# Redesigning a nanobody loop by loop against a sorbose PTS IIB protein

The target is a sorbose subfamily IIB component of the bacterial phosphotransferase system (PTS) from Faecalibacterium, possibly a single domain of it. Proteins of this family pass phosphate along a relay that powers sugar uptake.

Target sequence: MIALLRIDERLIHGQVATSWSKALDIDTIVCASDEAAQNPLKKKMLLIAAPPGKKTHVRSVDEVIGLLQDPRAERMKIFLLTDNPKDALKLVSALGLKNVNLGNYHNRKAEHTASVSMYVQLDRDDLGALKEISERVADAYVQSLPSTEKTSLKAFVAAAEKAEWK

The binder is a nanobody, a single antibody domain that grips its target mainly through three loops, CDR1, CDR2 and CDR3. Residues are numbered sequentially along each chain.

Starting nanobody: QVQLVETGGGLVQAGGSLRLSCAASGNTSNIFAMGWYRQAPGKQRELVAAIPGIDYTKYADSVQGRFTISRDNAKNAVYLQMNSLTPEDTAVYFCNAKSASLETDEEPKDYWGQGTQVTVSS

This is the structural model for those sequences.
Amino acid sequence: MIALLRIDERLIHGQVATSWSKALDIDTIVCASDEAAQNPLKKKMLLIAAPPGKKTHVRSVDEVIGLLQDPRAERMKIFLLTDNPKDALKLVSALGLKNVNLGNYHNRKAEHTASVSMYVQLDRDDLGALKEISERVADAYVQSLPSTEKTSLKAFVAAAEKAEWK
Amino acid sequence: QVQLVETGGGLVQAGGSLRLSCAASGNTSNIFAMGWYRQAPGKQRELVAAIPGIDYTKYADSVQGRFTISRDNAKNAVYLQMNSLTPEDTAVYFCNAKSASLETDEEPKDYWGQGTQVTVSS
Repeated sequence: MIALLRIDERLIHGQVATSWSKALDIDTIVCASDEAAQNPLKKKMLLIAAPPGKKTHVRSVDEVIGLLQDPRAERMKIFLLTDNPKDALKLVSALGLKNVNLGNYHNRKAEHTASVSMYVQLDRDDLGALKEISERVADAYVQSLPSTEKTSLKAFVAAAEKAEWK
Repeated sequence: QVQLVETGGGLVQAGGSLRLSCAASGNTSNIFAMGWYRQAPGKQRELVAAIPGIDYTKYADSVQGRFTISRDNAKNAVYLQMNSLTPEDTAVYFCNAKSASLETDEEPKDYWGQGTQVTVSS
């Protein structure tokens, strides 16, 4: 069972990973990231950063879809992480996810972006992906830590559409 | 311990069709993905098509619309229907299976067949 998909550009880091793992009562962490899966140093650092006692995997997006479409994954309590909105939409579409959290994400490569909050900077394609997630996923929200303020993803997308795009 | 056996390669004229088959045997319970790769002389092995999950398919841009991958889980088999073949499709085609378990920390394992030659004449 996939307890949550979180979008976090840093994937596994510090007390963010520990706090979410405890709040969700998970046994398994799965990072879906092509970049991290292909980079041995980044993969090793993510595995070291993982909370103790949790099975942790860093795999490409396609491999994660394959692993989690296996019915045997239903008996696991899974915290799913990805590092960008487009891959999050791909995971939502392939796995039929019900719970999605936007933690943090900064698009530093695109020519035209909006800084919707201090934690989220998007291009138009990123916003399109988040909008589609907000339409498909019943429980989609923005929240940094389990103890912090929760904002619906729909409200966040509406704010982003009105933001200054530079 | 997974063994993969490819069949269906051969010589075909441009515009023709072939169907490749690959059967997996051995300890197949942890195979989560199967696919086809190809390698032309002097080139790197490249993805042709894969089924990373039960109802998810992926294709290289160069074969999109011409090739169709399918999987029969009951037979532990994967198939590649290749239509509208061109000489640029000439290569050794390899079956791939990926095996992993989320219950352990072990890295995924790749299993490869010995390959089957596909030759497309002009």

Structures and outcomes alike are computed: each effect was read from how a structure prediction model scored the interface, and nothing was measured.

## The site

The modelled site on the target mixes greasy and charged surface. Helical residues supply Ile65, Leu67 and Leu68, along with acidic Asp62 and Glu63 and basic Arg72, Arg75 and Lys90. Strands add Val30, Lys55, His57 and Arg59, and Met76 sits in a loop.

In the starting model, the nanobody's CDR1 places Phe32 against Glu63, Gly66 and Leu67. CDR2 lies near Asp62 and Lys90, with Tyr56 and Lys58 reaching toward them. CDR3 sets Leu102 among His57, Leu67 and Met76, while Glu103 forms a salt bridge with Arg75.

Each step below changes one nanobody residue in the running best, the design that later steps build on.

## Step 1: Tyr56→Arg

This CDR2 mutation is strongly disfavored by the calculation, so the running best stayed as it was. Tyr56 had hydrogen-bonded to the target's Asp62 and Lys90 and rested against both, as well as Ile65. With Arg56, the model found no placement it trusted, so there are no new contacts to compare. A plausible factor is the positive charge brought close to Lys90.

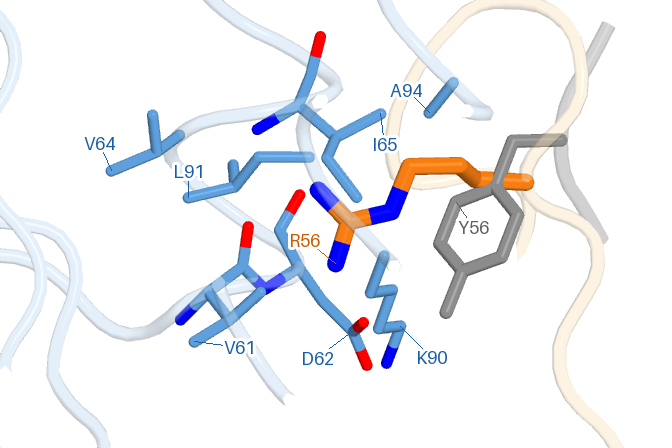
Tyr56→Arg near target residues Asp62, Ile65 and Lys90, with the old side chain in gray, the new one in orange, the target in blue, and the variant laid onto the earlier design's pose. Throughout, dashed lines are the polar contacts of just the one model drawn; a bond that most other predictions lack is treated as absent in the text.

## Step 2: Phe32→Tyr

In CDR1, this mutation is predicted to be harmless: it ranked about level with the running best, which was kept. Tyr32 touched the same target residues as Phe32 had, namely Glu63, Gly66 and Leu67, and the binder's Pro108 gained a contact with Glu63. The likely reason for the small effect is that the aromatic ring was retained.

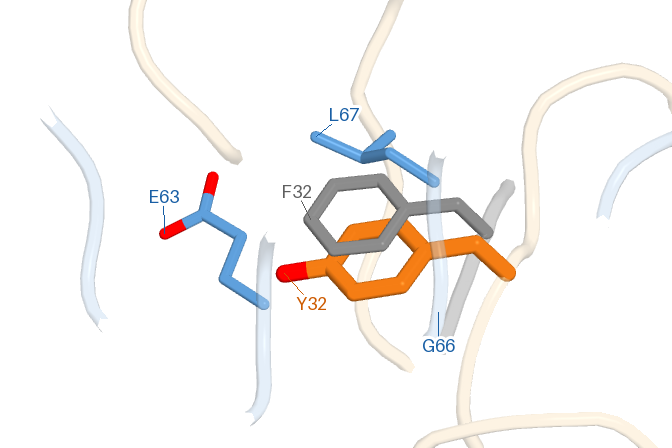
Phe32→Tyr beside target residues Glu63, Gly66 and Leu67.

## Step 3: Tyr56→Phe

Removing the hydroxyl from Tyr56 made little difference in silico, and the running best was not replaced. Phe56 lost the hydrogen bonds to the target's Asp62 and Lys90 and the contact with Ile65, but still lay against Asp62 and Lys90. This suggests that the ring matters more here than the hydroxyl.

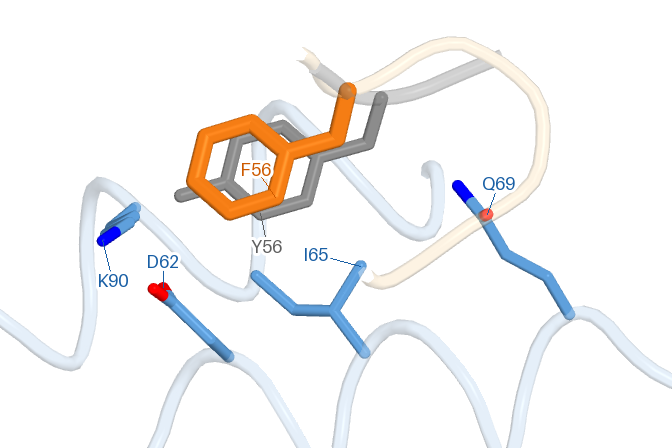
Tyr56→Phe near target residues Asp62, Ile65, Gln69 and Lys90.

## Step 4: Tyr56→Lys

Lysine at this CDR2 position ranks far worse in the prediction, and the running best was unchanged. As with arginine, the model reached no trustworthy placement, leaving the fate of Tyr56's contacts with Asp62, Ile65 and Lys90 unknown. Lysine also swaps the ring for a positive charge near the target's Lys90, which may be why both basic residues fared badly.

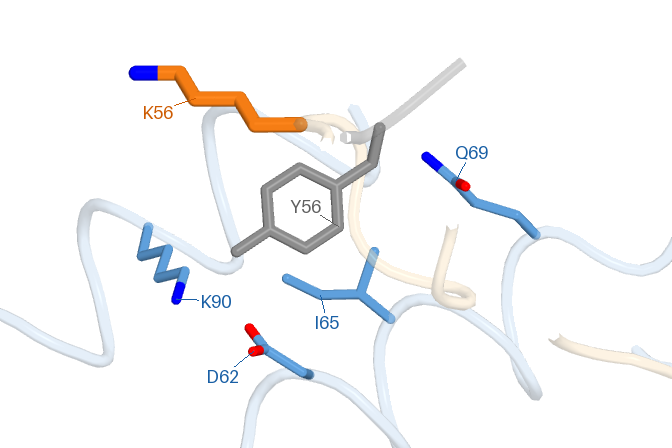
Tyr56→Lys near target residues Asp62, Ile65, Gln69 and Lys90, with the variant laid onto the earlier design's pose.

## Step 5: Ala100→Gly

This small CDR3 mutation comes out far ahead in the prediction and became the new running best. Ala100 had only grazed the target's Leu67, and Gly100 did little more, lightly meeting Leu67 and Arg72. The larger change was next door: the binder's Leu102 gained contacts with Val30 and Leu68, while Ser29 lost its backbone hydrogen bond to Arg72. Glycine's small size and flexibility may have let CDR3 settle more closely.

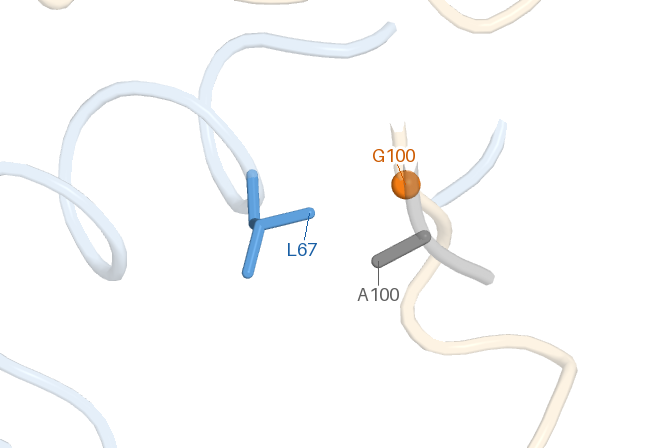
Ala100→Gly close to target residue Leu67.

## Step 6: Gly100→Tyr

Putting a large aromatic residue at the same position is predicted to be very harmful, so Gly100 was kept. Glycine had made only light contact with the target's Leu67 and Arg72. The model could not place the tyrosine variant with confidence, so its contacts cannot be judged. Its bulk is a reasonable suspect, given how little room the smaller residues used.

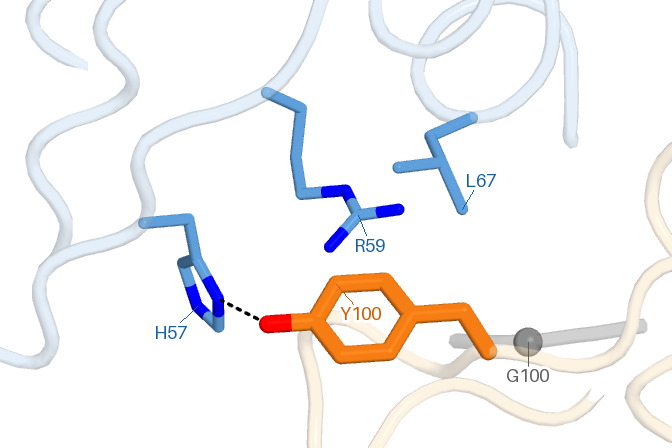
Gly100→Tyr near target residues His57, Arg59 and Leu67.

## Step 7: Leu102→Phe

The calculation favors this CDR3 mutation, which was carried forward into the running best. Leu102 had touched the target's Val30, His57, Leu67, Leu68 and Met76, with a backbone hydrogen bond to His57. Phe102 kept all those side-chain neighbors and added Arg59, though the His57 hydrogen bond was lost, as was one from the binder's Glu106 backbone to Arg59. A larger hydrophobic surface probably made up for those losses.

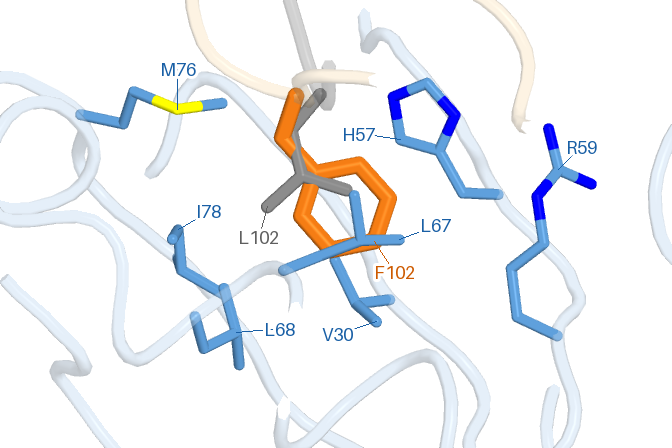
Leu102→Phe among target residues Val30, His57, Arg59, Leu67, Leu68 and Met76.

## Step 8: Phe102→Tyr

Adding a hydroxyl to the new ring underperforms badly in silico, and Phe102 stayed. Tyr102 still met the target's Val30, His57, Leu67, Leu68 and Met76, losing only the contact with Arg59. That seems too little to explain so large a drop. One possibility is the cost of placing a polar group, with no recorded hydrogen bond, among mostly hydrophobic neighbors.

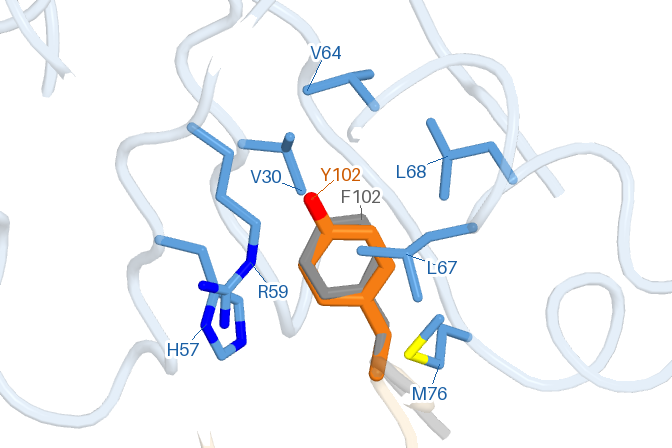
Phe102→Tyr among target residues Val30, His57, Arg59, Leu67, Leu68 and Met76.

## Step 9: Gly53→Pro

This CDR2 mutation is predicted to be very harmful, and the running best kept its glycine. Residue 53 itself changed little, with proline brushing the target's Gly66 and Gln69 just as glycine had. Its neighbors suffered instead: Pro52 and Tyr56 both lost their contacts with Asp62, including Tyr56's hydrogen bond. Proline's rigidity may have shifted the loop.

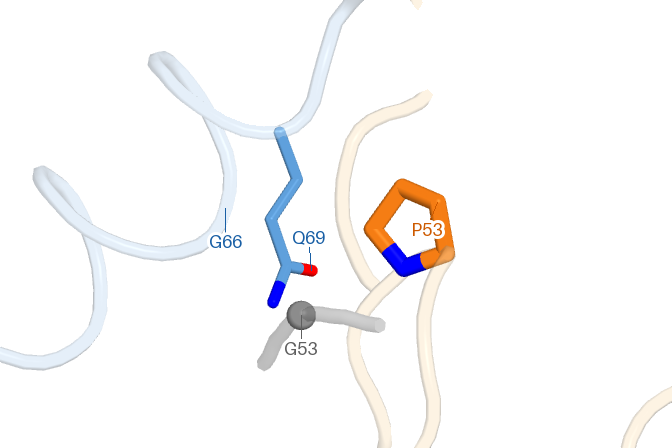
Gly53→Pro near target residues Gly66 and Gln69, with the old binder laid onto the new pose.

## Step 10: Pro108→Leu

Leucine at this CDR3 position ranks worse in the prediction, so the running best did not change. Pro108 had rested on the target's Arg59, and Leu108 touched both Arg59 and Glu63. That gain came with the loss of a salt bridge between the binder's Glu107 and Arg59. Losing this pairing of opposite charges may have outweighed the added hydrophobic contact.

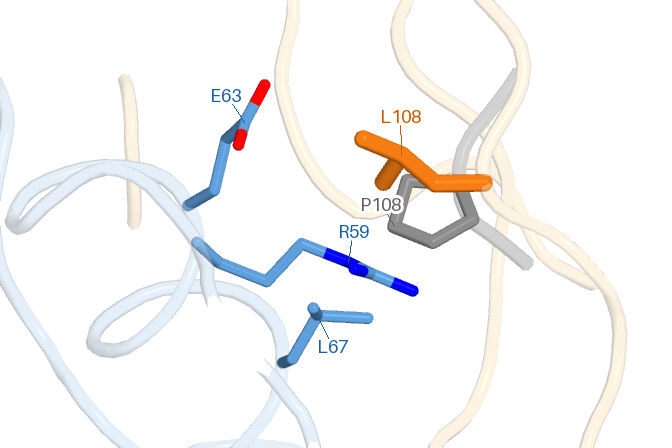
Pro108→Leu near target residues Arg59, Glu63 and Leu67.

## Step 11: Pro52→Tyr

This CDR2 mutation outperforms the running best in silico and took its place. Pro52 had touched the target's Asp62, whereas Tyr52 reached both Asp62 and Glu63. Nearby, the binder's Asp55 gained hydrogen bonds to Gln69 through both backbone and side chain, while Tyr56 lost its hydrogen bond to Lys90. Tyrosine's larger surface is a likely contributor, alongside the new bonds from Asp55.

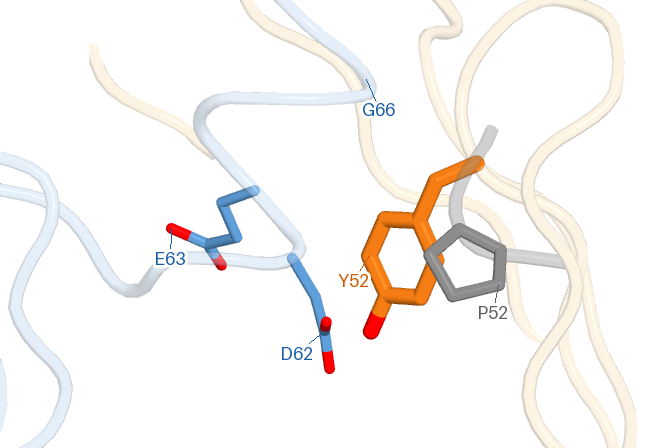
Pro52→Tyr near target residues Asp62, Glu63 and Gly66.

## Step 12: Phe32→Gln

Replacing the CDR1 ring with a polar chain is strongly disfavored by the calculation, and Phe32 remained. Gln32 formed a hydrogen bond to the target's Asp70 but kept only Leu67 of the earlier neighbors, losing Glu63 and Gly66. The binder's Phe102 also lost its contact with Arg59. The new polar bond apparently did not repay the lost aromatic surface.

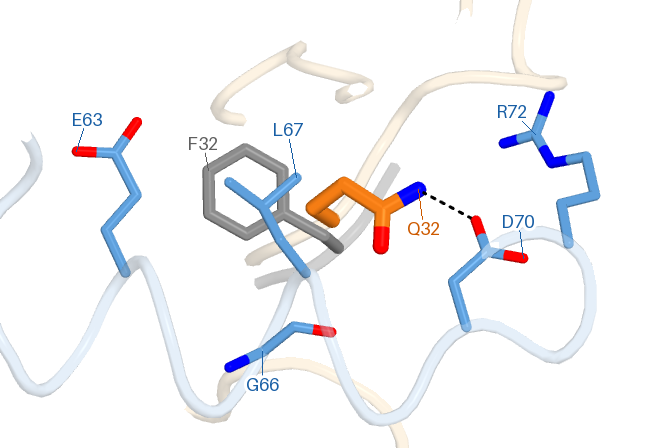
Phe32→Gln near target residues Glu63, Gly66, Leu67, Asp70 and Arg72.

## Step 13: Tyr52→Leu

Leucine falls behind tyrosine in the prediction at this CDR2 position, so the running best was retained. Leu52 still touched the target's Asp62 but no longer reached Glu63. Tyr56 regained its hydrogen bond to Lys90, and Lys58 made extra contact with Asp62, yet the ranking still dropped. The smaller, non-aromatic side chain probably covers less of this acidic patch.

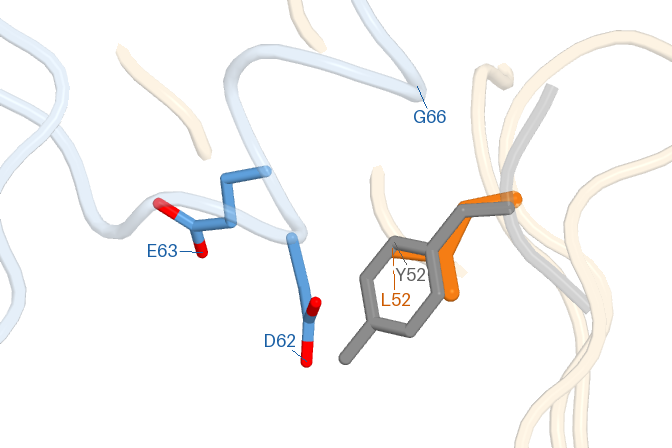
Tyr52→Leu near target residues Asp62, Glu63 and Gly66.

## Step 14: Lys58→Arg

Exchanging one basic residue for another in CDR2 is predicted to be neutral, and the running best stood. Arg58 kept the salt bridge with the target's Asp62 and lay against it more fully, but its positive charge also came close to Lys90. Those two effects may roughly cancel.

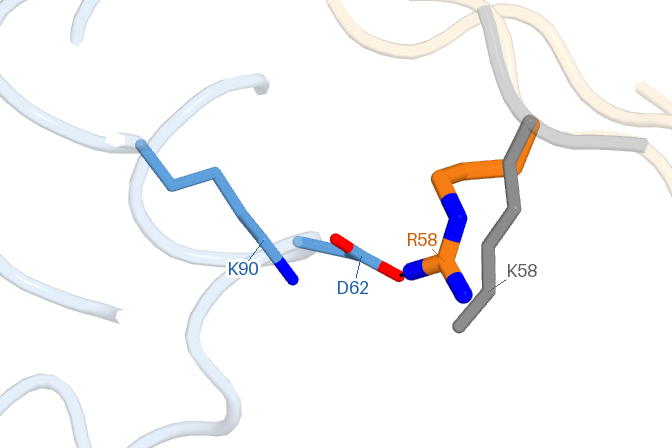
Lys58→Arg near target residues Asp62 and Lys90.

## Step 15: Gly53→Asn

Asparagine at this CDR2 position is disfavored by the calculation, leaving Gly53 in place. Its side chain hydrogen-bonded to the backbone of the target's Gly66 and touched Gln69, and Tyr52 gained a contact with Gly66. In exchange, Asp55 lost its backbone hydrogen bond to Gln69. The larger side chain may have disturbed the loop enough to undo its own gains.

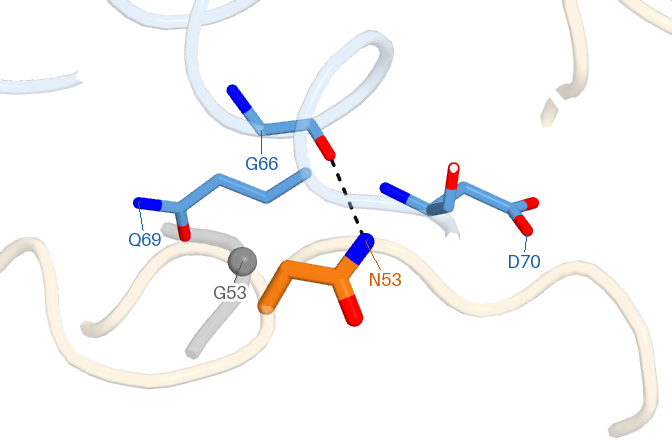
Gly53→Asn near target residues Gly66, Gln69 and Asp70.

## Step 16: Gly53→Trp

Tryptophan is predicted to be far worse here, and the running best was kept. Trp53 made plenty of contact, touching the target's Gln69, Asp70 and Pro71 and hydrogen-bonding to the backbone of Gln69. But Ile54 lost its backbone hydrogen bond to Gln69, and Asp55 lost both of its own. Bulk at this position again seems to come at the neighbors' expense.

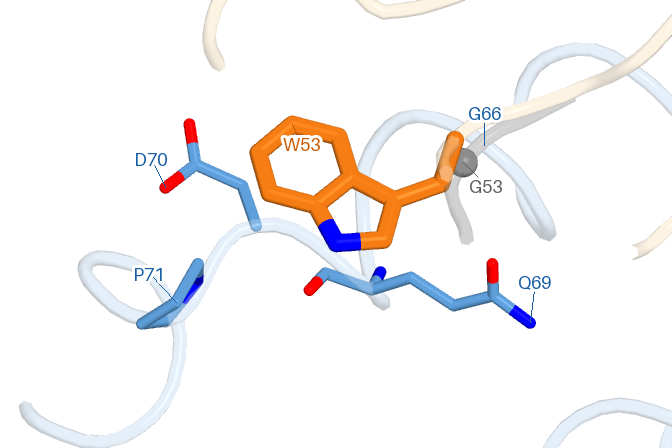
Gly53→Trp near target residues Gly66, Gln69, Asp70 and Pro71.

## The best design

The overall best carries Pro52→Tyr, Ala100→Gly and Leu102→Phe, and it ranks far better than the starting nanobody in the prediction.

Final nanobody: QVQLVETGGGLVQAGGSLRLSCAASGNTSNIFAMGWYRQAPGKQRELVAAIYGIDYTKYADSVQGRFTISRDNAKNAVYLQMNSLTPEDTAVYFCNAKSGSFETDEEPKDYWGQGTQVTVSS

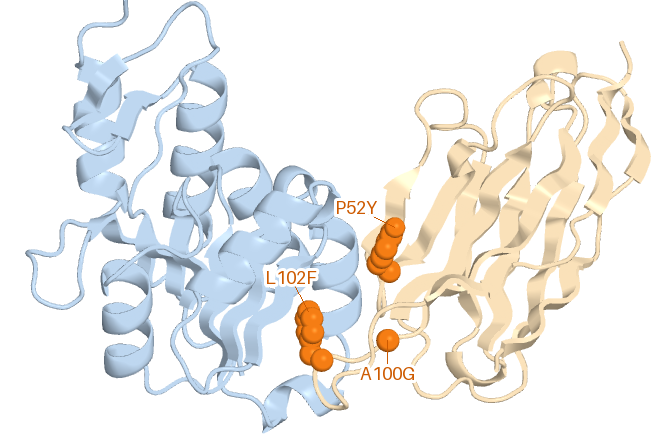
The whole final complex, with the target in pale blue, the nanobody in pale orange, and the side chains that differ from the start as orange spheres.

## What this target wants from a binder

The predictions favor a hydrophobic, aromatic anchor at position 102, set among the target's Val30, His57, Leu67, Leu68 and Met76. Phenylalanine ranked above both leucine and tyrosine, so both size and the lack of a hydroxyl appear to matter. Position 100 favors glycine: alanine ranked well below it, and tyrosine lower still against the same design.

An aromatic ring also suits position 32, against Glu63, Gly66 and Leu67. Phenylalanine and tyrosine were nearly interchangeable there, while glutamine did poorly, though it was tried in a later version of the design.

Around Asp62 and Glu63, tyrosine is favored at position 52 over proline and leucine. Position 56 wants a ring, with or without its hydroxyl, and should avoid lysine and arginine close to Lys90. Position 58 is different: either basic residue can pair with Asp62, with similar predicted results.

Some positions work best by staying out of the way. Gly53 is worth keeping, since proline, asparagine and tryptophan each cost neighboring residues their contacts, even when the new side chain made its own. At position 108, proline is favored over leucine, the only alternative tried.

The broader lesson is to judge a mutation by the whole loop: a new contact helps only if its neighbors can keep theirs.